This notebook follows a nanobody, a small single-domain antibody, against an outer membrane protein beta-barrel domain from Alteromonadales. Barrels of this family sit in the outer membrane of Gram-negative bacteria.

Target sequence: MKIAVFGAGALCLVAFSSNANPELGVMVGSDNGISAQFNDIRVNLGLNDFSLSGDKIIGFPEQQYFYYGFGGKWSDHHHHKLGARAVFGAHTVVDKFRFFAELQPIVYVIDDLEVKLEASAGVRYMF

Starting nanobody: QVQLVESGGGLVQPGRSLRLSCAASGYAWMPWWVAWYRQAPGKQRELVASIPAWDPGRYADSVKGRFTISRDNGKNTVYLQMNSLKPEDTAVYYCNVDQMAYWGQGTQVTVSS

The two are predicted to dock like this:
């Protein structure tokens, strides 16, 4: 716990030293943990099975409530080590907080080819 | 850190044109979604035009064919070219980036004979 918390803190400090527009928060769902977004790059750290994901986030042009994206996920799980995923989500902003909910169809490719549908919801603070 | 400054508004006669600019600072990366909104007196703010990072611009029906949204990623600047202006276009125009996240202060456009 202490090492993981220190590592997450150090990652956040490094990210804030760039000219990115950072958001940092928490998520629950298929992975529980930390969700961070820097402009159109989203990085999630799952703490229940230790996973790391990165996604490129894209807005739909005619409204601001839904978004999509694509990316990958690595996890410390012997059957689901590496996957490629799509992201479909909805979000809203209240004050400095972005609330989100997502579906993430994913294809895991290490050991076995497996298709799953994962999901996340959470909140990030927009610095 | 993010600052958006709109400019280019003013008072013009019907049928004339204006070009609005929105200069964004504090971005090391391109905004992934940019848009212009407007709010007329006594009305709710409405979407006028938007550009996701990789798509052509999209427009409200009331401005299609007259307005053009564009962006210069090298200068982190978003533009709205407004042609054939009508009195109904009178409003405060706001720049918005990254879907509801950051807003400018607004620039007034008044179309009056």
């Amino acid at each position: 716990m202490k090492i993981a918390v220190f590592g997450a803190g150090a990652l956040c400090l490094v990210a804030f030293s760039s000219n990115a527009n950072p958001e940092l928060g928490v998520m629950v769902g298929s992975d529980n943990g930390i969700s961070a977004q820097f402009n159109d790059i989203r990085v999630n750290l799952g703490l229940n099975d230790f996973s790391l994901s990165g996604d490129k986030i894209i807005g739909f042009p005619e409204q601001q409530y839904f978004y999509y994206g694509f990316g990958g996920k690595w996890s410390d799980h012997h059957h689901h080590k590496l996957g490629a995923r799509a992201v479909f989500g909805a979000h809203t902003v209240v004050d400095k907080f972005r609330f989100f909910a997502e579906l993430q169809p994913i294809v895991y490719v290490i050991d076995d080819l497996e298709v799953k549908l994962e999901a996340s919801a959470g909140v990030r603070y927009m610095f | 850190q993010v600052q958006l400054v709109e400019s280019g508004g003013g008072l013009v006669q019907p049928g004339r044109s204006l070009r609005l600019s929105c200069a964004a600072s504090g971005y090391a990366w391109m905004p992934w979604w940019v848009a212009w909104y407007r709010q007329a007196p006594g009305k709710q703010r409405e979407l006028v035009a938007s550009i996701p990072a990789w798509d052509p611009g999209r427009y409200a029906d009331s401005v299609k064919g007259r307005f053009t949204i564009s962006r210069d990623n090298g200068k982190n600047t978003v533009y709205l070219q407004m042609n054939s202006l009508k009195p109904e276009d009178t409003a405060v125009y706001y720049c918005n980036v990254d879907q509801m996240a950051y807003w400018g202060q607004g620039t007034q456009v008044t179309v009056s004979s």

Residues are numbered sequentially along each chain, not by an antibody scheme. Nothing here is measured: the structures are computed, and each effect comes from comparing a structure prediction model's interface scores between designs.

The site poses a mixed chemical problem. Target strands offer aromatic Phe66, Tyr67, Tyr68 and Phe70, while a neighbouring loop runs from Phe60 through Pro61, Glu62, Gln63 and Gln64. Around them sit charged Asp40, Lys56 and Arg98, polar Asn39 and His91, and backbone groups that can hydrogen-bond. A binder has to cover the greasy parts without leaving the polar ones unpaired. The starting nanobody approaches with all three of its variable loops, CDR1 to CDR3, and is the first current lead.

## Variant 1: Trp29→Ser with Met30→Gly

Both edits fall in the binder's CDR1. In the starting model, Trp29 holds no steady contact with the target, and Met30 only grazes target Asn39.

Here is the call for Trp29→Ser with Met30→Gly: predicted binding is up. The pair becomes the current lead.

Ser29 now hydrogen-bonds to Asn39, and so does the backbone of Gly30. A likely reason is that two small residues suit a polar asparagine better than two large, greasy ones, though the edits are not separated.

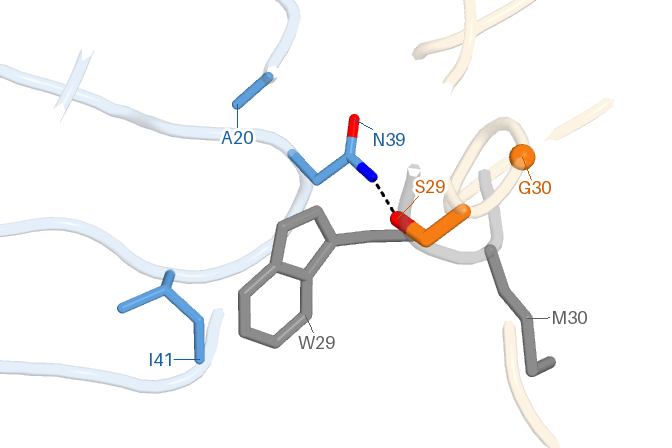
Close-up of Trp29→Ser and Met30→Gly, with the old side chains in gray, the new ones in orange and target residues Ala20, Asn39 and Ile41 in blue. In every panel, a dashed line is a polar contact in that particular model; the discussion ignores those that don't recur across predictions.

## Variant 2: Tyr27→Leu

Tyr27, at the start of CDR1, packs against target Asn21. The edit keeps a mid-sized greasy side chain but removes the aromatic ring and its hydroxyl.

The Tyr27→Leu variant, modelled in complex with the target, is seemingly a much weaker binder. The current lead stays.

The model finds no placement it trusts, so Leu27 has no contacts worth reading. Perhaps leucine, with no polar group, is a poorer partner for an asparagine.

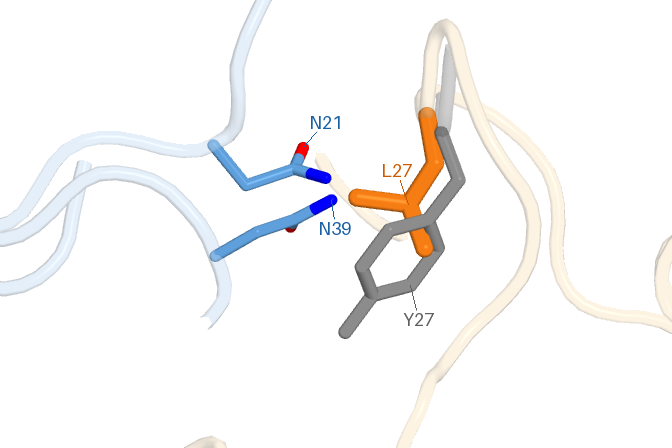
Close-up of Tyr27→Leu, laid onto the earlier design's pose, near target residues Asn21 and Asn39.

## Variant 3: Ala53→Asn with Gly57→Thr

Both edits are in CDR2, and neither Ala53 nor Gly57 has a steady contact with the target in the current lead.

On this prediction, Ala53→Asn with Gly57→Thr would make binding stronger. Both edits are carried forward.

The side chain of Asn53 hydrogen-bonds to target Asp40 and to the backbone of Ile57 and Gly59. Thr57 still touches nothing steadily. Nearby, binder Asp55 gains a hydrogen bond to Tyr68. The amide of asparagine plausibly satisfies polar groups that alanine could not, but the pair was tried only together.

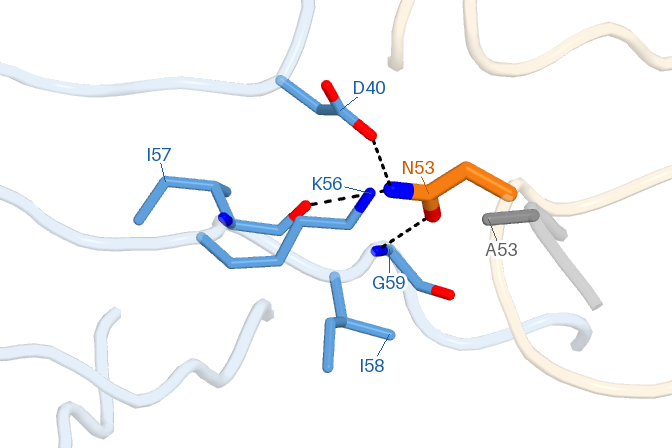
Close-up of Ala53→Asn beside target residues Asp40, Lys56, Ile57, Ile58 and Gly59.

## Variant 4: Pro52→Asn with Arg58→Asn

These CDR2 residues share a target neighbour. Pro52 packs on Pro61, while Arg58 packs on Pro61 and Glu62 and forms a salt bridge with Glu62.

Here is the call for Pro52→Asn with Arg58→Asn: predicted binding is flat. The current lead stays.

Asn52 trades its packing on Pro61 for a hydrogen bond to the backbone of Gly59, while Asn53 loses its own bond there. Asn58 still packs on Pro61 and Glu62, without the salt bridge. The gains and losses may simply offset each other.

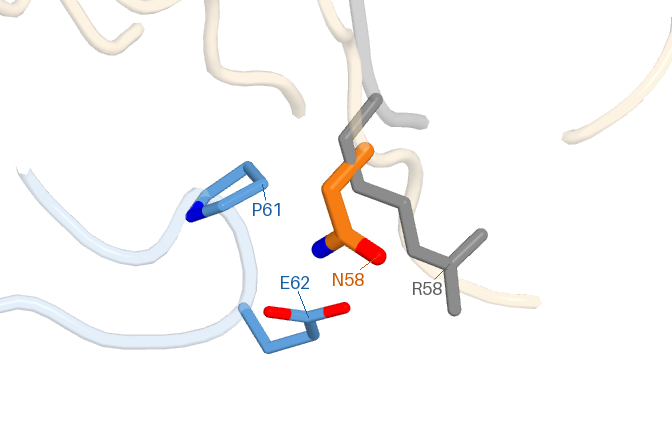
Close-up of Arg58→Asn beside target residues Pro61 and Glu62.

## Variant 5: Asp98→Gly

Asp98 is in CDR3, where its backbone hydrogen-bonds to target Arg98. The edit removes a negatively charged side chain.

The Asp98→Gly variant, modelled in complex with the target, is seemingly a much weaker binder. The current lead stays.

Gly98 keeps the backbone bond to Arg98, so that contact cannot explain the drop. Elsewhere, Ser29 loses its bond to Asn39 and Trp33 its bond to the backbone of Phe60. One possible reason is the loss of a negative charge close to a positive arginine.

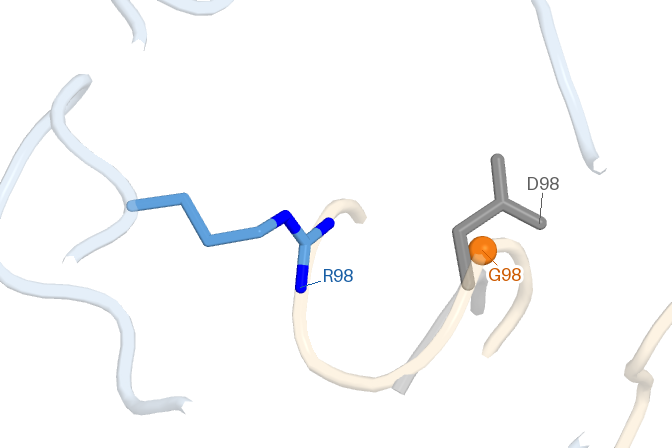
Close-up of Asp98→Gly beside target residue Arg98.

## Variant 6: Met100→Gln

Met100, also in CDR3, packs on target Gln64, Tyr65, His91, Thr92 and Val93. Glutamine is similar in length but polar.

On this prediction, Met100→Gln would make binding far weaker. The current lead stays.

No reliable pose emerges, so the new contacts are unknown. A polar amide may fit badly where a greasy side chain had been packing.

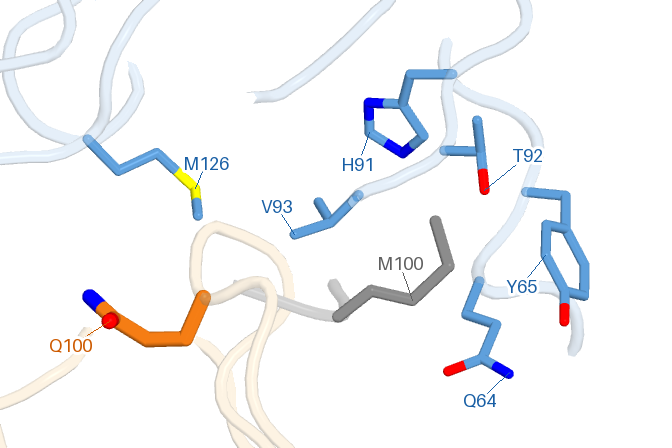
Close-up of Met100→Gln, laid onto the earlier design's pose, near target residues Gln64, Tyr65, His91, Thr92, Val93 and Met126.

## Variant 7: Trp32→Tyr

Trp32, in CDR1, packs on target Asn39 and Asp40, and its side chain hydrogen-bonds to the backbone of Asn39. Tyrosine is also aromatic, but smaller.

Here is the call for Trp32→Tyr: predicted binding is sharply down. The current lead stays.

The model does not settle on a dependable arrangement, so the contacts of Tyr32 cannot be judged. The smaller ring may cover too little of the surface.

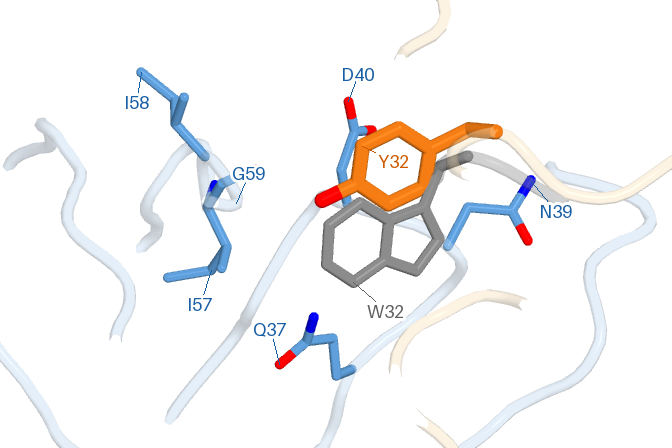
Close-up of Trp32→Tyr, laid onto the earlier design's pose, near target residues Gln37, Asn39, Asp40, Ile57, Ile58 and Gly59.

## Variant 8: Pro56→Ser

Pro56 lies in CDR2 at the rim of the interface, with no more than a glancing contact to target Pro61.

The Pro56→Ser variant, modelled in complex with the target, is seemingly no different as a binder. The current lead stays.

Ser56 is just as marginal against Pro61. Asp55 loses its bond to Tyr68, and Gln99 loses some contacts, yet the prediction does not shift; the contacts do not say why. At position 56 itself, little was at stake.

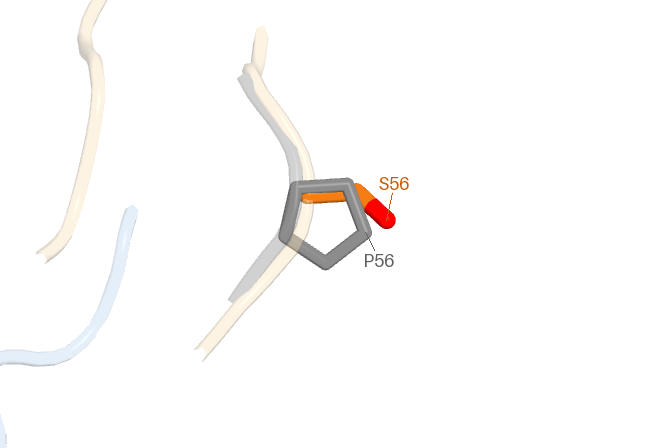
Close-up of Pro56→Ser, where no target residue is close enough to be drawn.

## Variant 9: Trp33→Val with Pro52→Asn

Trp33, in CDR1, packs on target Gly59, and its side chain hydrogen-bonds to the backbone of Phe60. Pro52 packs on Pro61.

On this prediction, Trp33→Val with Pro52→Asn would make binding far weaker. The current lead stays.

The pose is too uncertain to show what either new residue does. Valine is much smaller than tryptophan and cannot hydrogen-bond through its side chain, which may matter here, but this pairing cannot assign the blame.

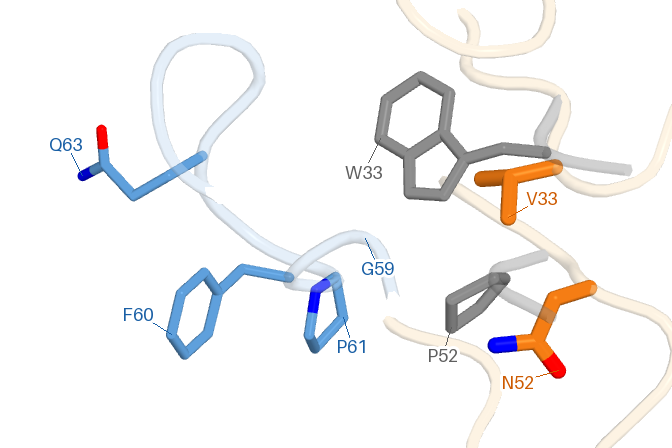
Close-up of Trp33→Val and Pro52→Asn, laid onto the earlier design's pose, near target residues Gly59, Phe60, Pro61 and Gln63.

## Variant 10: Tyr27→Asp with Arg58→Phe

Tyr27 packs on target Asn21. Arg58 packs on Pro61 and Glu62 and holds its salt bridge with Glu62.

Here is the call for Tyr27→Asp with Arg58→Phe: predicted binding is sharply down. The current lead stays.

Again there is no trustworthy pose, and so no new contacts to report. Aspartate gives up the aromatic ring at position 27, a possible cause, but the effect of Phe58 cannot be told apart from it.

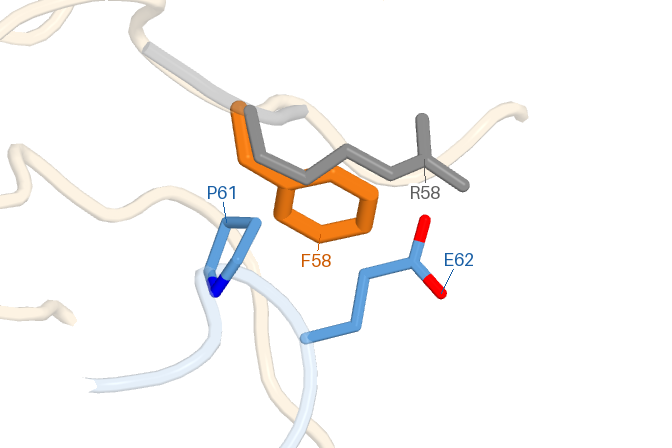
Close-up of Arg58→Phe, laid onto the earlier design's pose, near target residues Pro61 and Glu62.

## Variant 11: Arg58→Tyr

The same Arg58 is edited alone, with its packing on Pro61 and Glu62 and its salt bridge to Glu62 at stake.

The Arg58→Tyr variant, modelled in complex with the target, is seemingly a stronger binder. Tyr58 is carried forward.

Tyr58 still packs on Pro61 and Glu62, though the salt bridge is gone and Gln99 loses contacts with Gly59 and Phe66. The contact changes alone do not account for the gain; perhaps an aromatic ring with a hydroxyl suits a proline beside a polar residue.

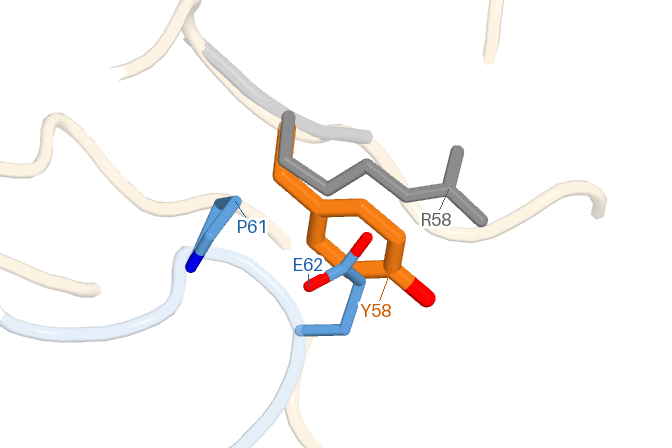
Close-up of Arg58→Tyr beside target residues Pro61 and Glu62.

## Variant 12: Trp33→Val

Now Trp33 is edited without a partner. It still packs on target Gly59 and bonds to the backbone of Phe60.

On this prediction, Trp33→Val would make binding far weaker. The current lead stays.

Val33 has no steady contact with the target. Ala28, Ser29 and Tyr37 each lose one as well. The likely reason is that valine is too small, and too nonpolar, to replace tryptophan's packing and hydrogen bond.

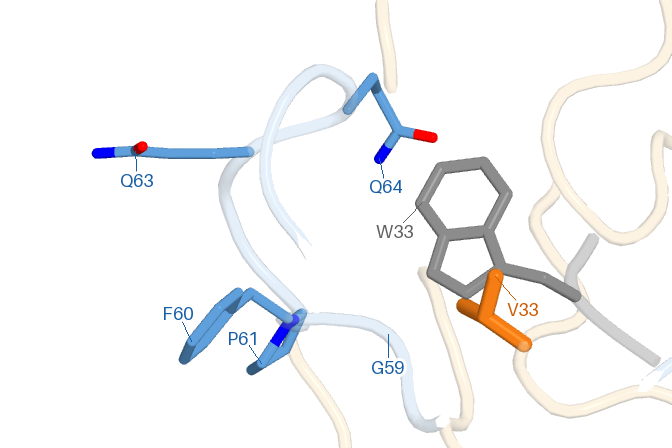
Close-up of Trp33→Val near target residues Gly59, Phe60, Pro61, Gln63 and Gln64.

## Variant 13: Pro52→Asn with Gln99→Leu

Pro52 packs on Pro61. In CDR3, the side chain of Gln99 hydrogen-bonds to His91 and to the backbone of Gln63, and the residue packs on Gln64 and His91. Its backbone also bonds to Arg98.

Here is the call for Pro52→Asn with Gln99→Leu: predicted binding is sharply down. The current lead stays.

Leu99 packs on Gly59, Gln64 and His91 and keeps the backbone bond to Arg98, but its side chain makes no hydrogen bonds. Asn52 gains one to the backbone of Gly59. Losing the polar amide of Gln99 is a plausible cause, though the edits came together.

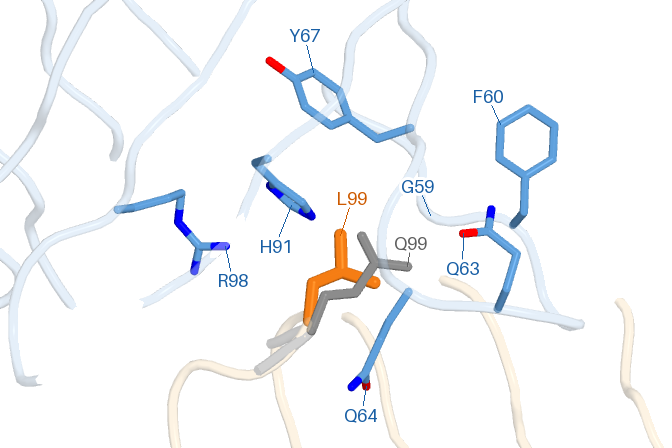
Close-up of Gln99→Leu beside target residues Gly59, Phe60, Gln63, Gln64, Tyr67, His91 and Arg98.

## Variant 14: Trp32→Tyr

This edit returns on a current lead that now carries Tyr58. Trp32 again packs on Asn39 and Asp40 and bonds to the backbone of Asn39.

The Trp32→Tyr variant, modelled in complex with the target, is once more seemingly a much weaker binder. The current lead stays.

This time the contacts can be read. Tyr32 still packs on Asn39 and Asp40, but the hydrogen bond to Asn39 is missing, and Gln99 loses its bond to His91. Tyrosine's smaller ring seems an incomplete substitute.

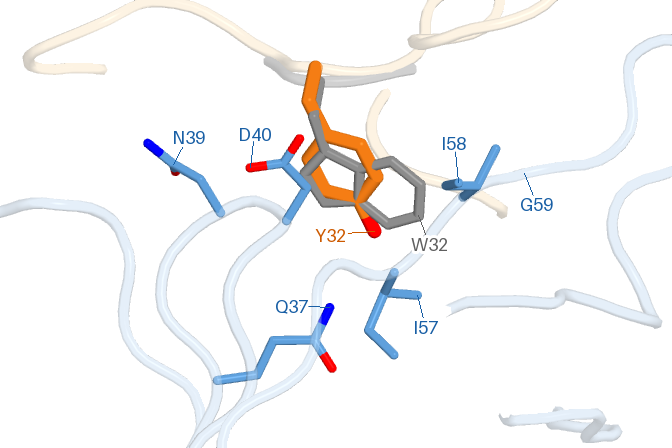
Close-up of Trp32→Tyr beside target residues Gln37, Asn39, Asp40, Ile57, Ile58 and Gly59.

## Variant 15: Met100→Gly

Met100 is still packed on Gln64, Tyr65, His91, Thr92 and Val93. Glycine removes the whole side chain.

On this prediction, Met100→Gly would make binding stronger. Gly100 is carried forward.

Only faint contact with Gln64 and Val93 remains at this position. Meanwhile Gln99 packs on Gly59 and bonds to the backbone of Phe60, and Trp33 packs on Gln63. Perhaps the smaller residue gives these neighbours room.

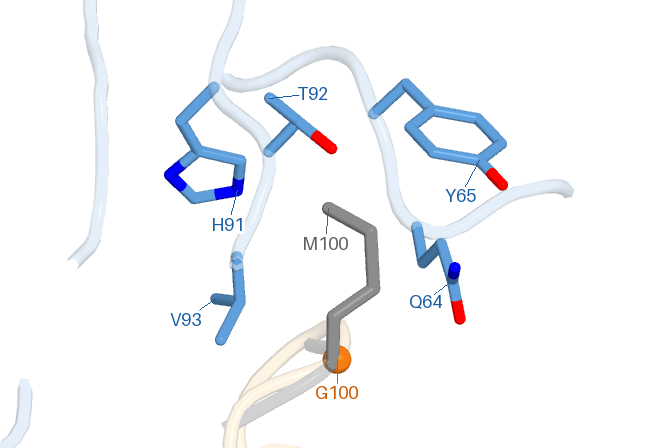
Close-up of Met100→Gly near target residues Gln64, Tyr65, His91, Thr92 and Val93.

## Variant 16: Ser29→Arg with Pro52→Met

Ser29 hydrogen-bonds to target Asn39, and Pro52 packs on Pro61.

Here is the call for Ser29→Arg with Pro52→Met: predicted binding is sharply down. The current lead stays.

Arg29 forms a salt bridge with Asp40, and Met52 packs on Gly59, Phe60 and Pro61. Yet Asn53 loses its bonds to the backbone of Ile57 and Gly59, and Trp33 its packing on Gly59. The bulkier side chains may disturb their neighbours, but neither edit is isolated.

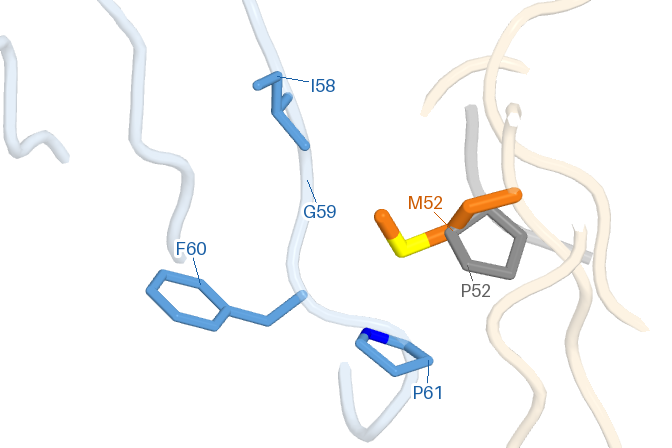
Close-up of Pro52→Met beside target residues Ile58, Gly59, Phe60 and Pro61.

## The final lead

The best design is the one from variant 15, carrying Ser29, Gly30, Asn53, Thr57, Tyr58 and Gly100. It is predicted to bind far more strongly than the starting nanobody, with a confidently modelled interface.

Final sequence: QVQLVESGGGLVQPGRSLRLSCAASGYASGPWWVAWYRQAPGKQRELVASIPNWDPTYYADSVKGRFTISRDNGKNTVYLQMNSLKPEDTAVYYCNVDQGAYWGQGTQVTVSS

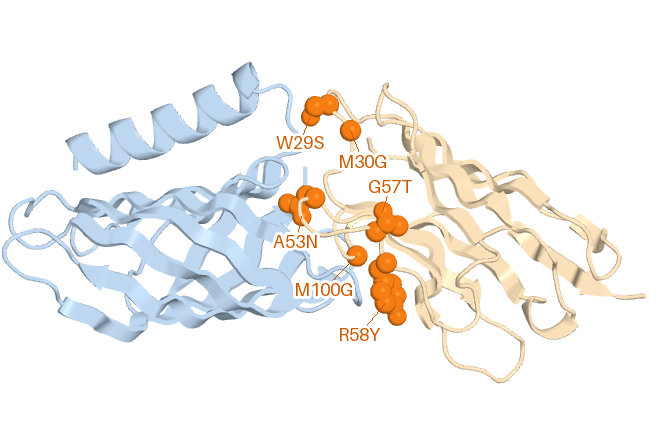
The whole final complex, with the target in pale blue, the binder in pale orange and the side chains that differ from the start as orange spheres.

## What this target wants from a binder

The predictions favor large aromatics at two CDR1 positions. Trp32 covers Asn39 and Asp40, and Trp33 covers the stretch from Gly59 to Gln64; both also hydrogen-bond to the target's backbone. Tyrosine at 32 and valine at 33 are each predicted to cost a great deal. Tyr27, against Asn21, also looks worth keeping: leucine alone fares badly, as does aspartate in a paired edit.

Beside these anchors, small or polar side chains do well. Ser29 and Gly30 meet Asn39, and Asn53 meets Asp40 and nearby backbone, though each gain came from a pair of edits. Tyr58 is favored over arginine against Pro61 and Glu62. Pro52 is less settled, since its replacements were always tried alongside other edits, and position 56 seems tolerant.

In CDR3, the predictions favor keeping the negative charge of Asp98 near Arg98. Gln99 probably needs its polar amide, though leucine was tried only with a second edit. Position 100 favors glycine over methionine, while glutamine looks poor.

What to avoid, then, is shrinking the tryptophans, removing the charge at 98, or counting contacts alone: a new salt bridge or wider packing did not rescue variant 16, and losing methionine's packing did not hurt variant 15.